# Fitting a minibinder to the edge of a thioesterase sheet

An exposed β-strand poses a double problem: its backbone needs hydrogen-bond partners, while its side chains mix greasy and charged surfaces. Here a 67-residue minibinder meets such an edge on a PaaI family thioesterase from Alphaproteobacteria. Every structure and binding outcome is computed, with nothing measured.

Target sequence: MELLAKAAAEGRAVDVAALMAAVPYCEFLGLRASLRGEEVVLEMPFDPKLVGNPIIPALHGGVIGSLLETAAIAQAIWSTRAVKIPKPVDFTVDYLRTGRAVTTFAKAKLARQGRRVVNVHAELWQEDEGRPIAALRGHFLLAS

Starting binder: MFFLFLFNFGNHLYATVFVTDDDGNVYPSVVKLTDDDRDRDRYRVTVTAEIDGNRVTVRDISVTRIR

Predicted structure:
């Protein structure tokens, strides 16, 4: 939060590195971010700490949910040039497939941008972007 | 800001929400969602928040099994 405001106050455009530094879970999850045009793509390299079921093995469901939310927030900040993290109003997560213990990716898009509220859809995939393992949709309140 | 994530403990699914206000205060909340948790089942989790100025709290968390 402070890092985003500081970047704006210093006359710098909000960039992906500043965004990642401002969100605490980005460091814990080991996230990397890149731009694909105007689309923020998050990469979560595999780390054994992310495993929820060691027998399969499978990623923790909470890690999957956190990555989706982070992707939605990151895209909302990037697309709206927000200086504060948007507050969640509501969201729905569909857990579609078991997440394997491999590198995982997420992206989001603004389905609608109102003056104060954005509707965001996020998807999370592993080997095949066309077959997401989980998806999020929700509404986030933009800070004034 | 807040983060929602799900975790299993025993045979139950839990949702954890951490809310951080603009002053840096953290408000954790943990809700038990189901008594029967299976990695192969598909789930839909819906979270609704209540916003009061800078404070965001969780109003409702619900889980539906999707087949």

The binder's fourth strand pairs with target Val89 through Tyr95, while its first strand reaches helical target residues Gly62 and Glu69. Each variant modifies the template, meaning the best design so far. Residues belong to the binder unless marked as the target's.

## Variant 1

Would p.Leu4Ile + p.Thr46Gln + p.Ala49Leu be expected to raise or lower binding?

Prediction: Raise it, most likely, making this the template.

The larger Leu49 keeps its backbone bond to target Val89 and adds packing against target Pro88. Ile4 and Gln46 touch target Phe91 and Thr92 respectively, but lose their predecessors' hydrogen bonds. Extra nonpolar contact may outweigh those losses, though no change is isolated.

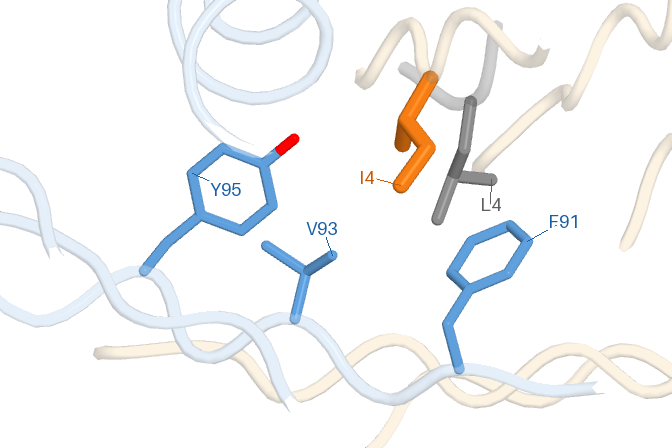
The p.Leu4Ile change near target Phe91, Val93 and Tyr95, with the old side chain gray, the new orange and target residues blue. Throughout, dashed lines are the polar contacts of just the one model drawn; the text counts only contacts that most of the models share.

## Variant 2

If the binder carried p.Met1Arg + p.Phe2Lys + p.Ile66Glu, would modelled binding get stronger?

Prediction: No, it would weaken sharply.

No reliable pose emerges. In the template, Met1 touches target Pro24 and Ile73, Phe2 touches target Pro88 and Phe91, and Ile66 meets target Asp94. Charges plausibly suit those nonpolar patches poorly, and Glu66 could repel the aspartate.

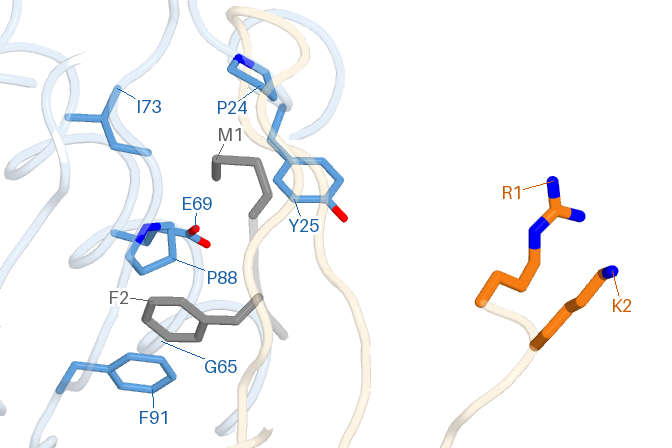
Changes p.Met1Arg + p.Phe2Lys overlaid on the template pose, near target Pro24, Glu69 and Phe91.

## Variant 3

Should I prioritize p.Met1Arg + p.Val47Gly + p.Leu49Val when choosing binders to make?

Prediction: No, expected binding falls steeply.

The binder's placement becomes uncertain. Glycine removes the side chain resting on target Phe91 and may loosen the paired strand, while Val49 has less reach toward target Pro88. Arg1 could also contribute.

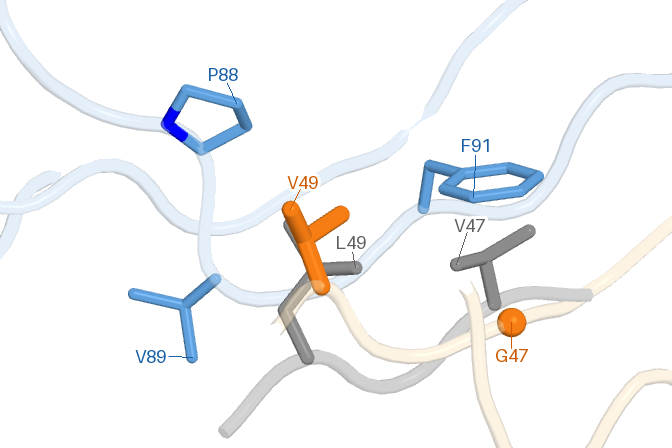
Changes p.Val47Gly + p.Leu49Val beside target Pro88, Val89 and Phe91.

## Variant 4

Could p.Asp41Thr boost predicted affinity?

Prediction: No, it likely stays level, so the template stands.

Loop residue Asp41 has no steady target partner, whereas threonine lies against target Arg97 and Thr98. New contacts alone do not guarantee a gain.

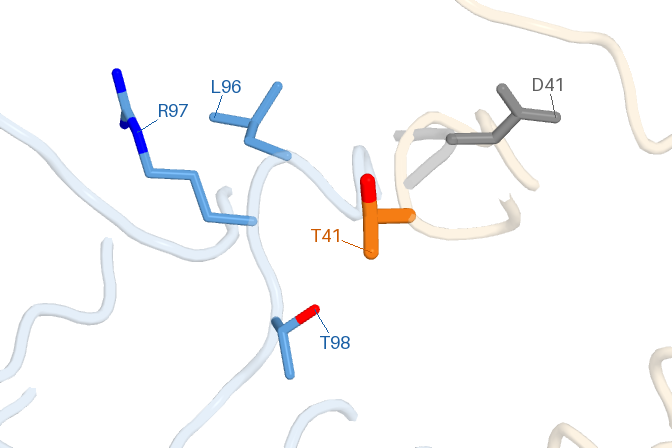
The p.Asp41Thr change beside target Leu96, Arg97 and Thr98.

## Variant 5

What does p.Val58Ile mean for target engagement?

Prediction: Probably no change, and it is not kept.

This fifth-strand position has no stable target contact with either side chain, so the extra carbon apparently has little to do.

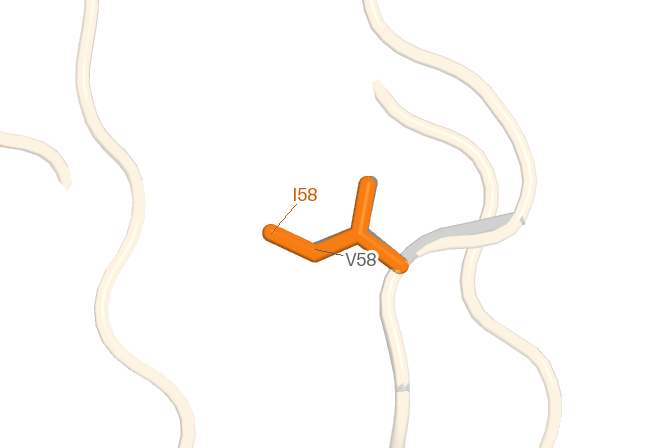
The p.Val58Ile change, with no target residue close enough to draw.

## Variant 6

I need a binder at least as good as the template. Does p.Phe2Glu clear that bar?

Prediction: No, it falls far short.

Phe2 nestles against target Glu69, Pro88 and Phe91. Glutamate removes the ring and would put one acid near another, which may explain why no dependable pose appears.

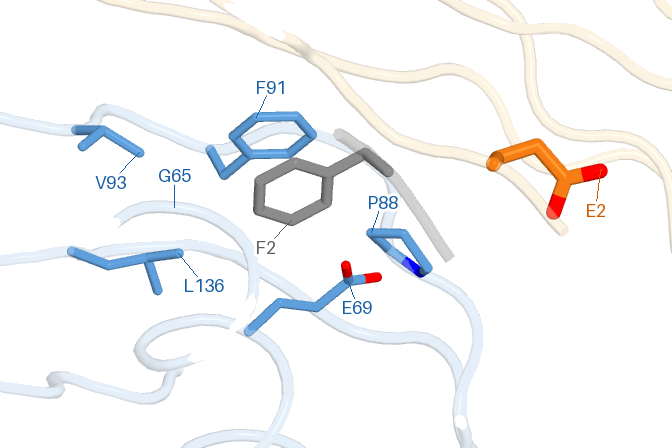
The p.Phe2Glu change overlaid near target Glu69, Pro88 and Phe91.

## Variant 7

Would p.Leu6Pro + p.Asp41Thr + p.Val63Ala be expected to raise or lower binding?

Prediction: Raise it greatly, most likely. All three changes enter the template.

Position 6 trades target Tyr95 for target Gly61. Along the same strand, Phe2, Phe3 and Ile4 gain target Val93, His60 and Tyr95 respectively. Thr41 again meets target Arg97 and Thr98, while position 63 stays off the interface. Since Thr41 alone is neutral, a reseated first strand is a plausible but unproven explanation.

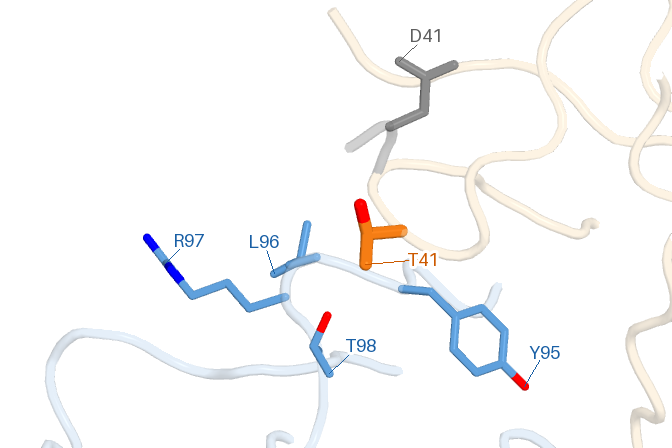
The p.Asp41Thr change beside target Tyr95 through Thr98.

## Variant 8

With p.Thr41Glu + p.Val47Gly + p.Leu49Ala, would computed binding get stronger?

Prediction: No, it would weaken greatly.

The complex has no trustworthy arrangement. Shrinking Val47 and Leu49 strips away side chains covering target Pro88, Val89 and Phe91, a likely cost. Glu41 may also disturb the loop's contacts.

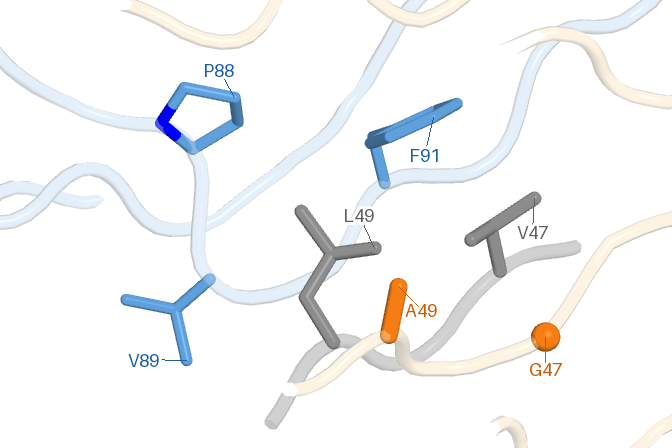
Changes p.Val47Gly + p.Leu49Ala overlaid near target Pro88, Val89 and Phe91.

## Variant 9

Does p.Ile4Met + p.Tyr43Leu + p.Leu49Phe deserve priority?

Prediction: No, expected binding falls.

Phe49 adds contact with target Asp90, but Met4 loses packing on target Val93 and Tyr95 and the backbone bond to target Gly62. Leu43 keeps only its backbone bond to target Tyr95. The losses seem to outweigh the gains.

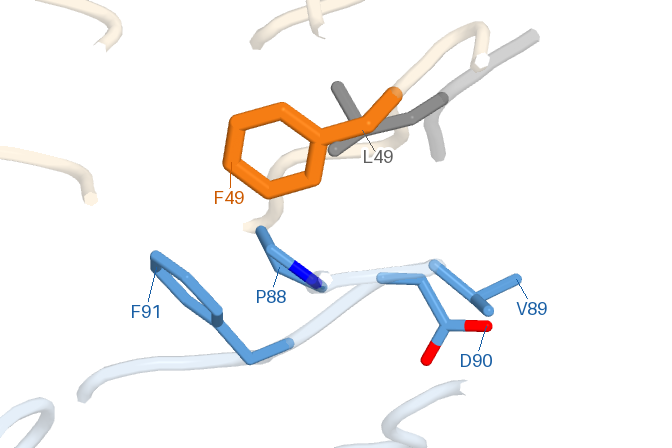
The p.Leu49Phe change beside target Pro88 through Phe91.

## Variant 10

Could p.Pro28Thr boost modelled affinity?

Prediction: No, it likely reduces it severely.

Neither residue at this third-strand position steadily touches the target. Elsewhere, Phe2 loses target Val93 and Phe3 loses target His60. Proline may help shape the binder, but direct contacts offer no explanation.

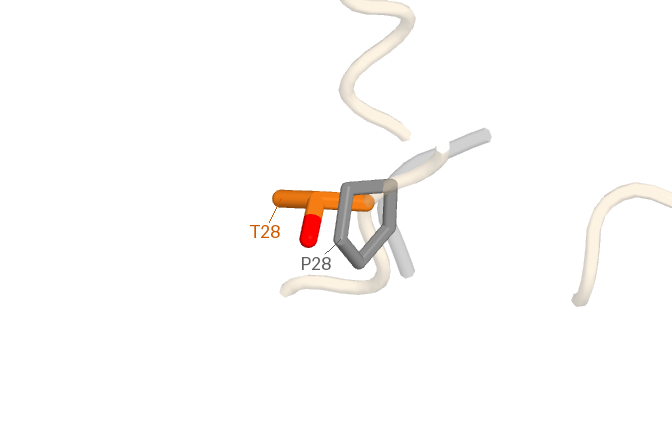
The p.Pro28Thr change, with no target residue within drawing range.

## Variant 11

How would p.Phe2Asn + p.Arg44Asp + p.Gln46Phe affect target engagement?

Prediction: Probably much weaker engagement.

No convincing pose remains. Asn2 lacks the ring that meets target Phe91, Val93 and Leu136, and Asp44 replaces the salt-bridge partner of target Asp94 with a like charge. Either could hurt. Gln46 only grazes the target, leaving its replacement's role unclear.

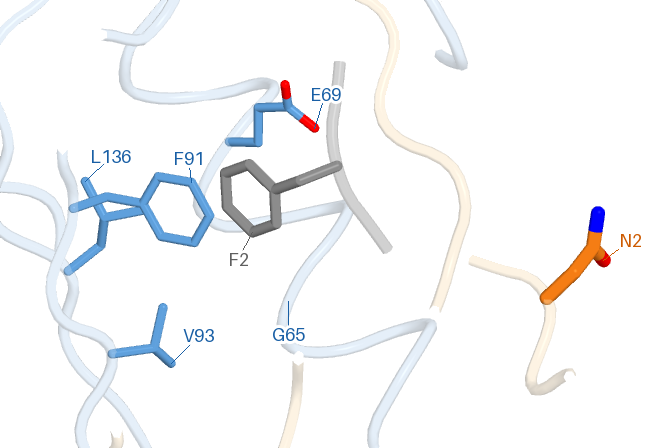
The p.Phe2Asn change overlaid near target Phe91, Val93 and Leu136.

## Variant 12

Does p.Ile4Gln + p.Tyr43Met + p.Thr48Lys at least match the template?

Prediction: No, it misses by a wide margin.

The binder cannot be placed reliably. Ile4 and Tyr43 both lean on target Tyr95, so making one polar and removing the other's ring may undo that cluster. Lys48 adds a long, charged chain where threonine brushes target Val89 and Asp90.

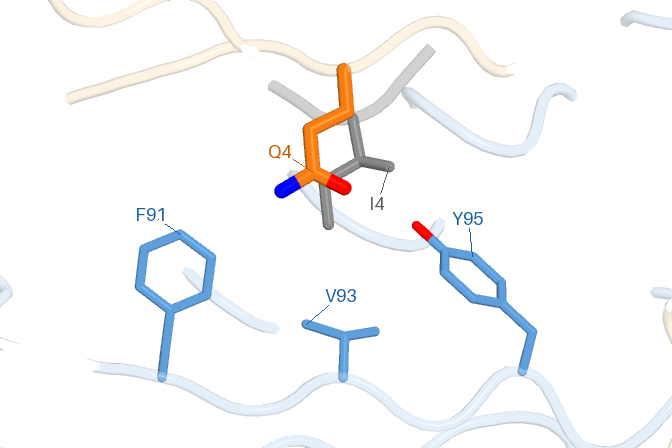
The p.Ile4Gln change overlaid near target Phe91, Val93 and Tyr95.

## Variant 13

Should we expect p.Phe3Asn + p.Arg44Glu + p.Thr48Arg to raise or lower binding?

Prediction: Lower it substantially, most likely.

With no credible pose, only the old contacts offer clues. Asn3 gives up the ring lying against target His60 and Gly62, and Glu44 could repel target Asp94. The effect of Arg48 cannot be separated.

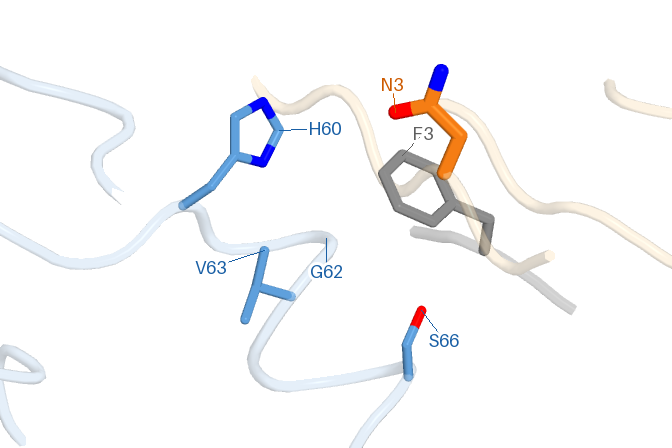
The p.Phe3Asn change overlaid near target His60, Gly62 and Ser66.

## Variant 14

If the current template carried p.Phe2Glu, would predicted binding get stronger?

Prediction: No, it would again weaken drastically.

Phe2 now sits among target Glu69, Phe91, Val93 and Leu136, and glutamate leaves the pose unresolved. The same result on two templates suggests that this largely nonpolar pocket tolerates an acid poorly.

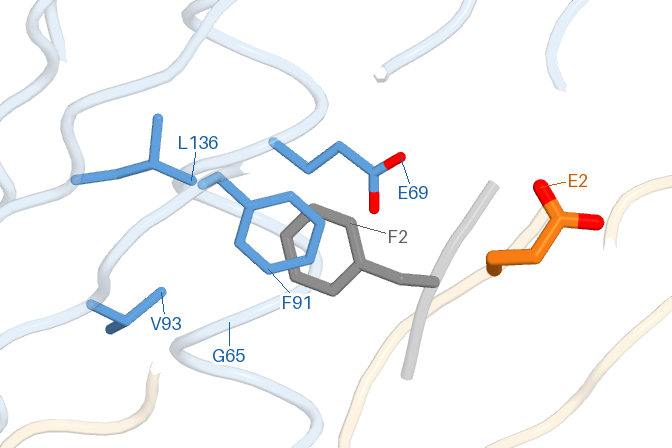
The p.Phe2Glu change among target Glu69, Phe91, Val93 and Leu136.

## Variant 15

Should I put p.Thr48Phe high on my list to make?

Prediction: No, expected binding drops heavily.

Thr48 only skims target Val89 and Asp90, yet phenylalanine leaves no well-defined complex. Such light contacts do not explain the loss. The strand may prefer a small, β-branched residue here.

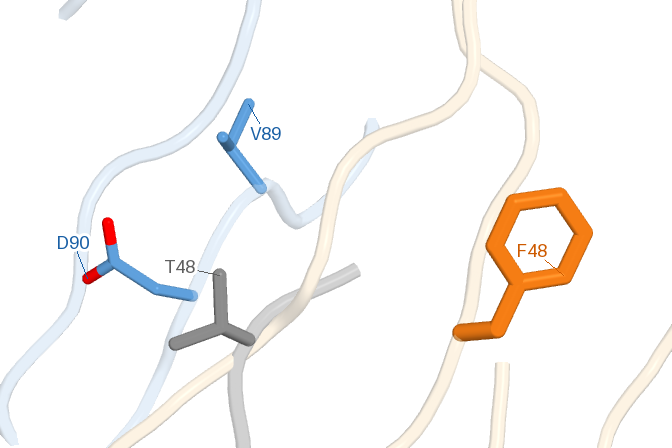
The p.Thr48Phe change overlaid near target Val89 and Asp90.

## Variant 16

Could p.Asp22Asn + p.Arg40Leu + p.Leu49Ala boost computed affinity?

Prediction: No, it likely cuts it sharply.

Neutral Asn22 loses the salt bridge to target Lys87. Ala49 keeps its backbone bond but no longer reaches target Pro88 or Phe91, and Phe2 slips off target Val93 and Leu136. Closer packing of Leu40 on target Tyr95 apparently cannot compensate.

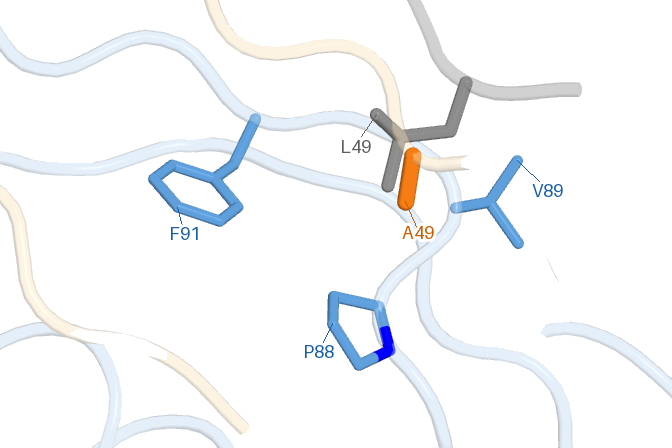
The p.Leu49Ala change beside target Pro88, Val89 and Phe91.

## Variant 17

What is the consequence of p.Arg44Lys for target engagement?

Prediction: Probably far weaker engagement.

Lysine still touches target Thr92 and Asp94 but loses the salt bridge to the latter, while remaining near positively charged target Arg137. Arginine's reach and broad guanidinium group seem to matter beyond charge alone.

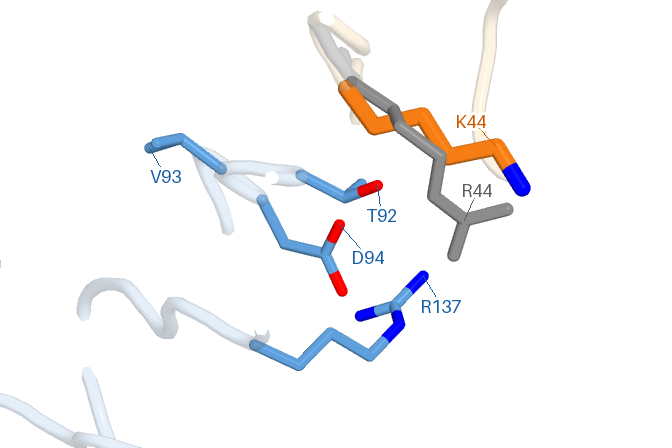
The p.Arg44Lys change near target Thr92, Asp94 and Arg137.

## Variant 18

If the template is the bar, does p.Tyr27Thr clear it?

Prediction: Yes, it surpasses it and becomes the template.

Neither side chain makes a lasting target contact, so contacts do not explain the gain. Threonine favors β-structure and may steady the binder's third strand.

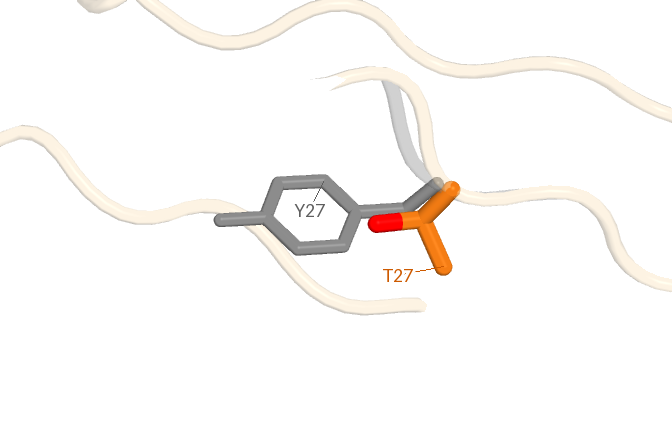
The p.Tyr27Thr change, with no target residue near enough to show.

## What this target wants

Variant 18 is the best overall, predicted to bind far better than the start, with a confidently modelled interface. It carries p.Leu4Ile + p.Leu6Pro + p.Tyr27Thr + p.Asp41Thr + p.Thr46Gln + p.Ala49Leu + p.Val63Ala.

Final binder: MFFIFPFNFGNHLYATVFVTDDDGNVTPSVVKLTDDDRDRTRYRVQVTLEIDGNRVTVRDISATRIR

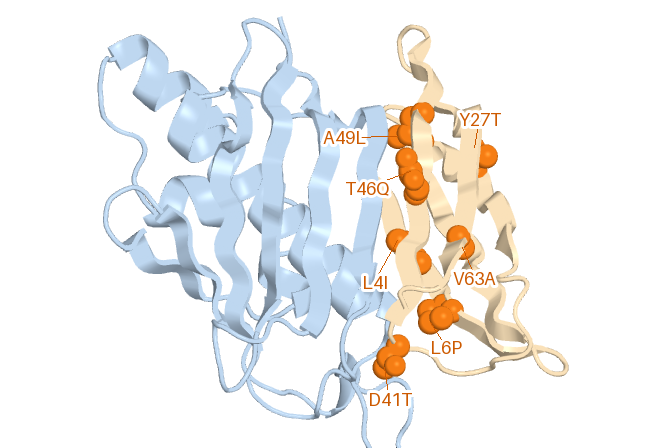
The final complex, with the target pale blue, the binder pale orange and side chains that differ from the start as orange spheres.

The predictions favor a strand whose backbone, from Arg42 to Leu49, pairs with target Tyr95 through Val89. Nonpolar surface covers that seam: Tyr43 and Ile4 on target Tyr95, Val47 on target Phe91, and Leu49 on target Pro88 and Val89. Support for these side chains comes only from combined changes, as it does for Pro6 and the Asp22 salt bridge.

Single changes give firmer guidance, favoring aromatic Phe2 in the pocket by target Phe91 and arginine at position 44 opposite target Asp94. They also favor Thr48 and, away from the interface, Thr27 and Pro28. The predictions argue against polar or charged replacements in the first strand's hydrophobic run, shrinking positions 47 and 49, adding bulk at 48, and exchanging Arg44 even for lysine.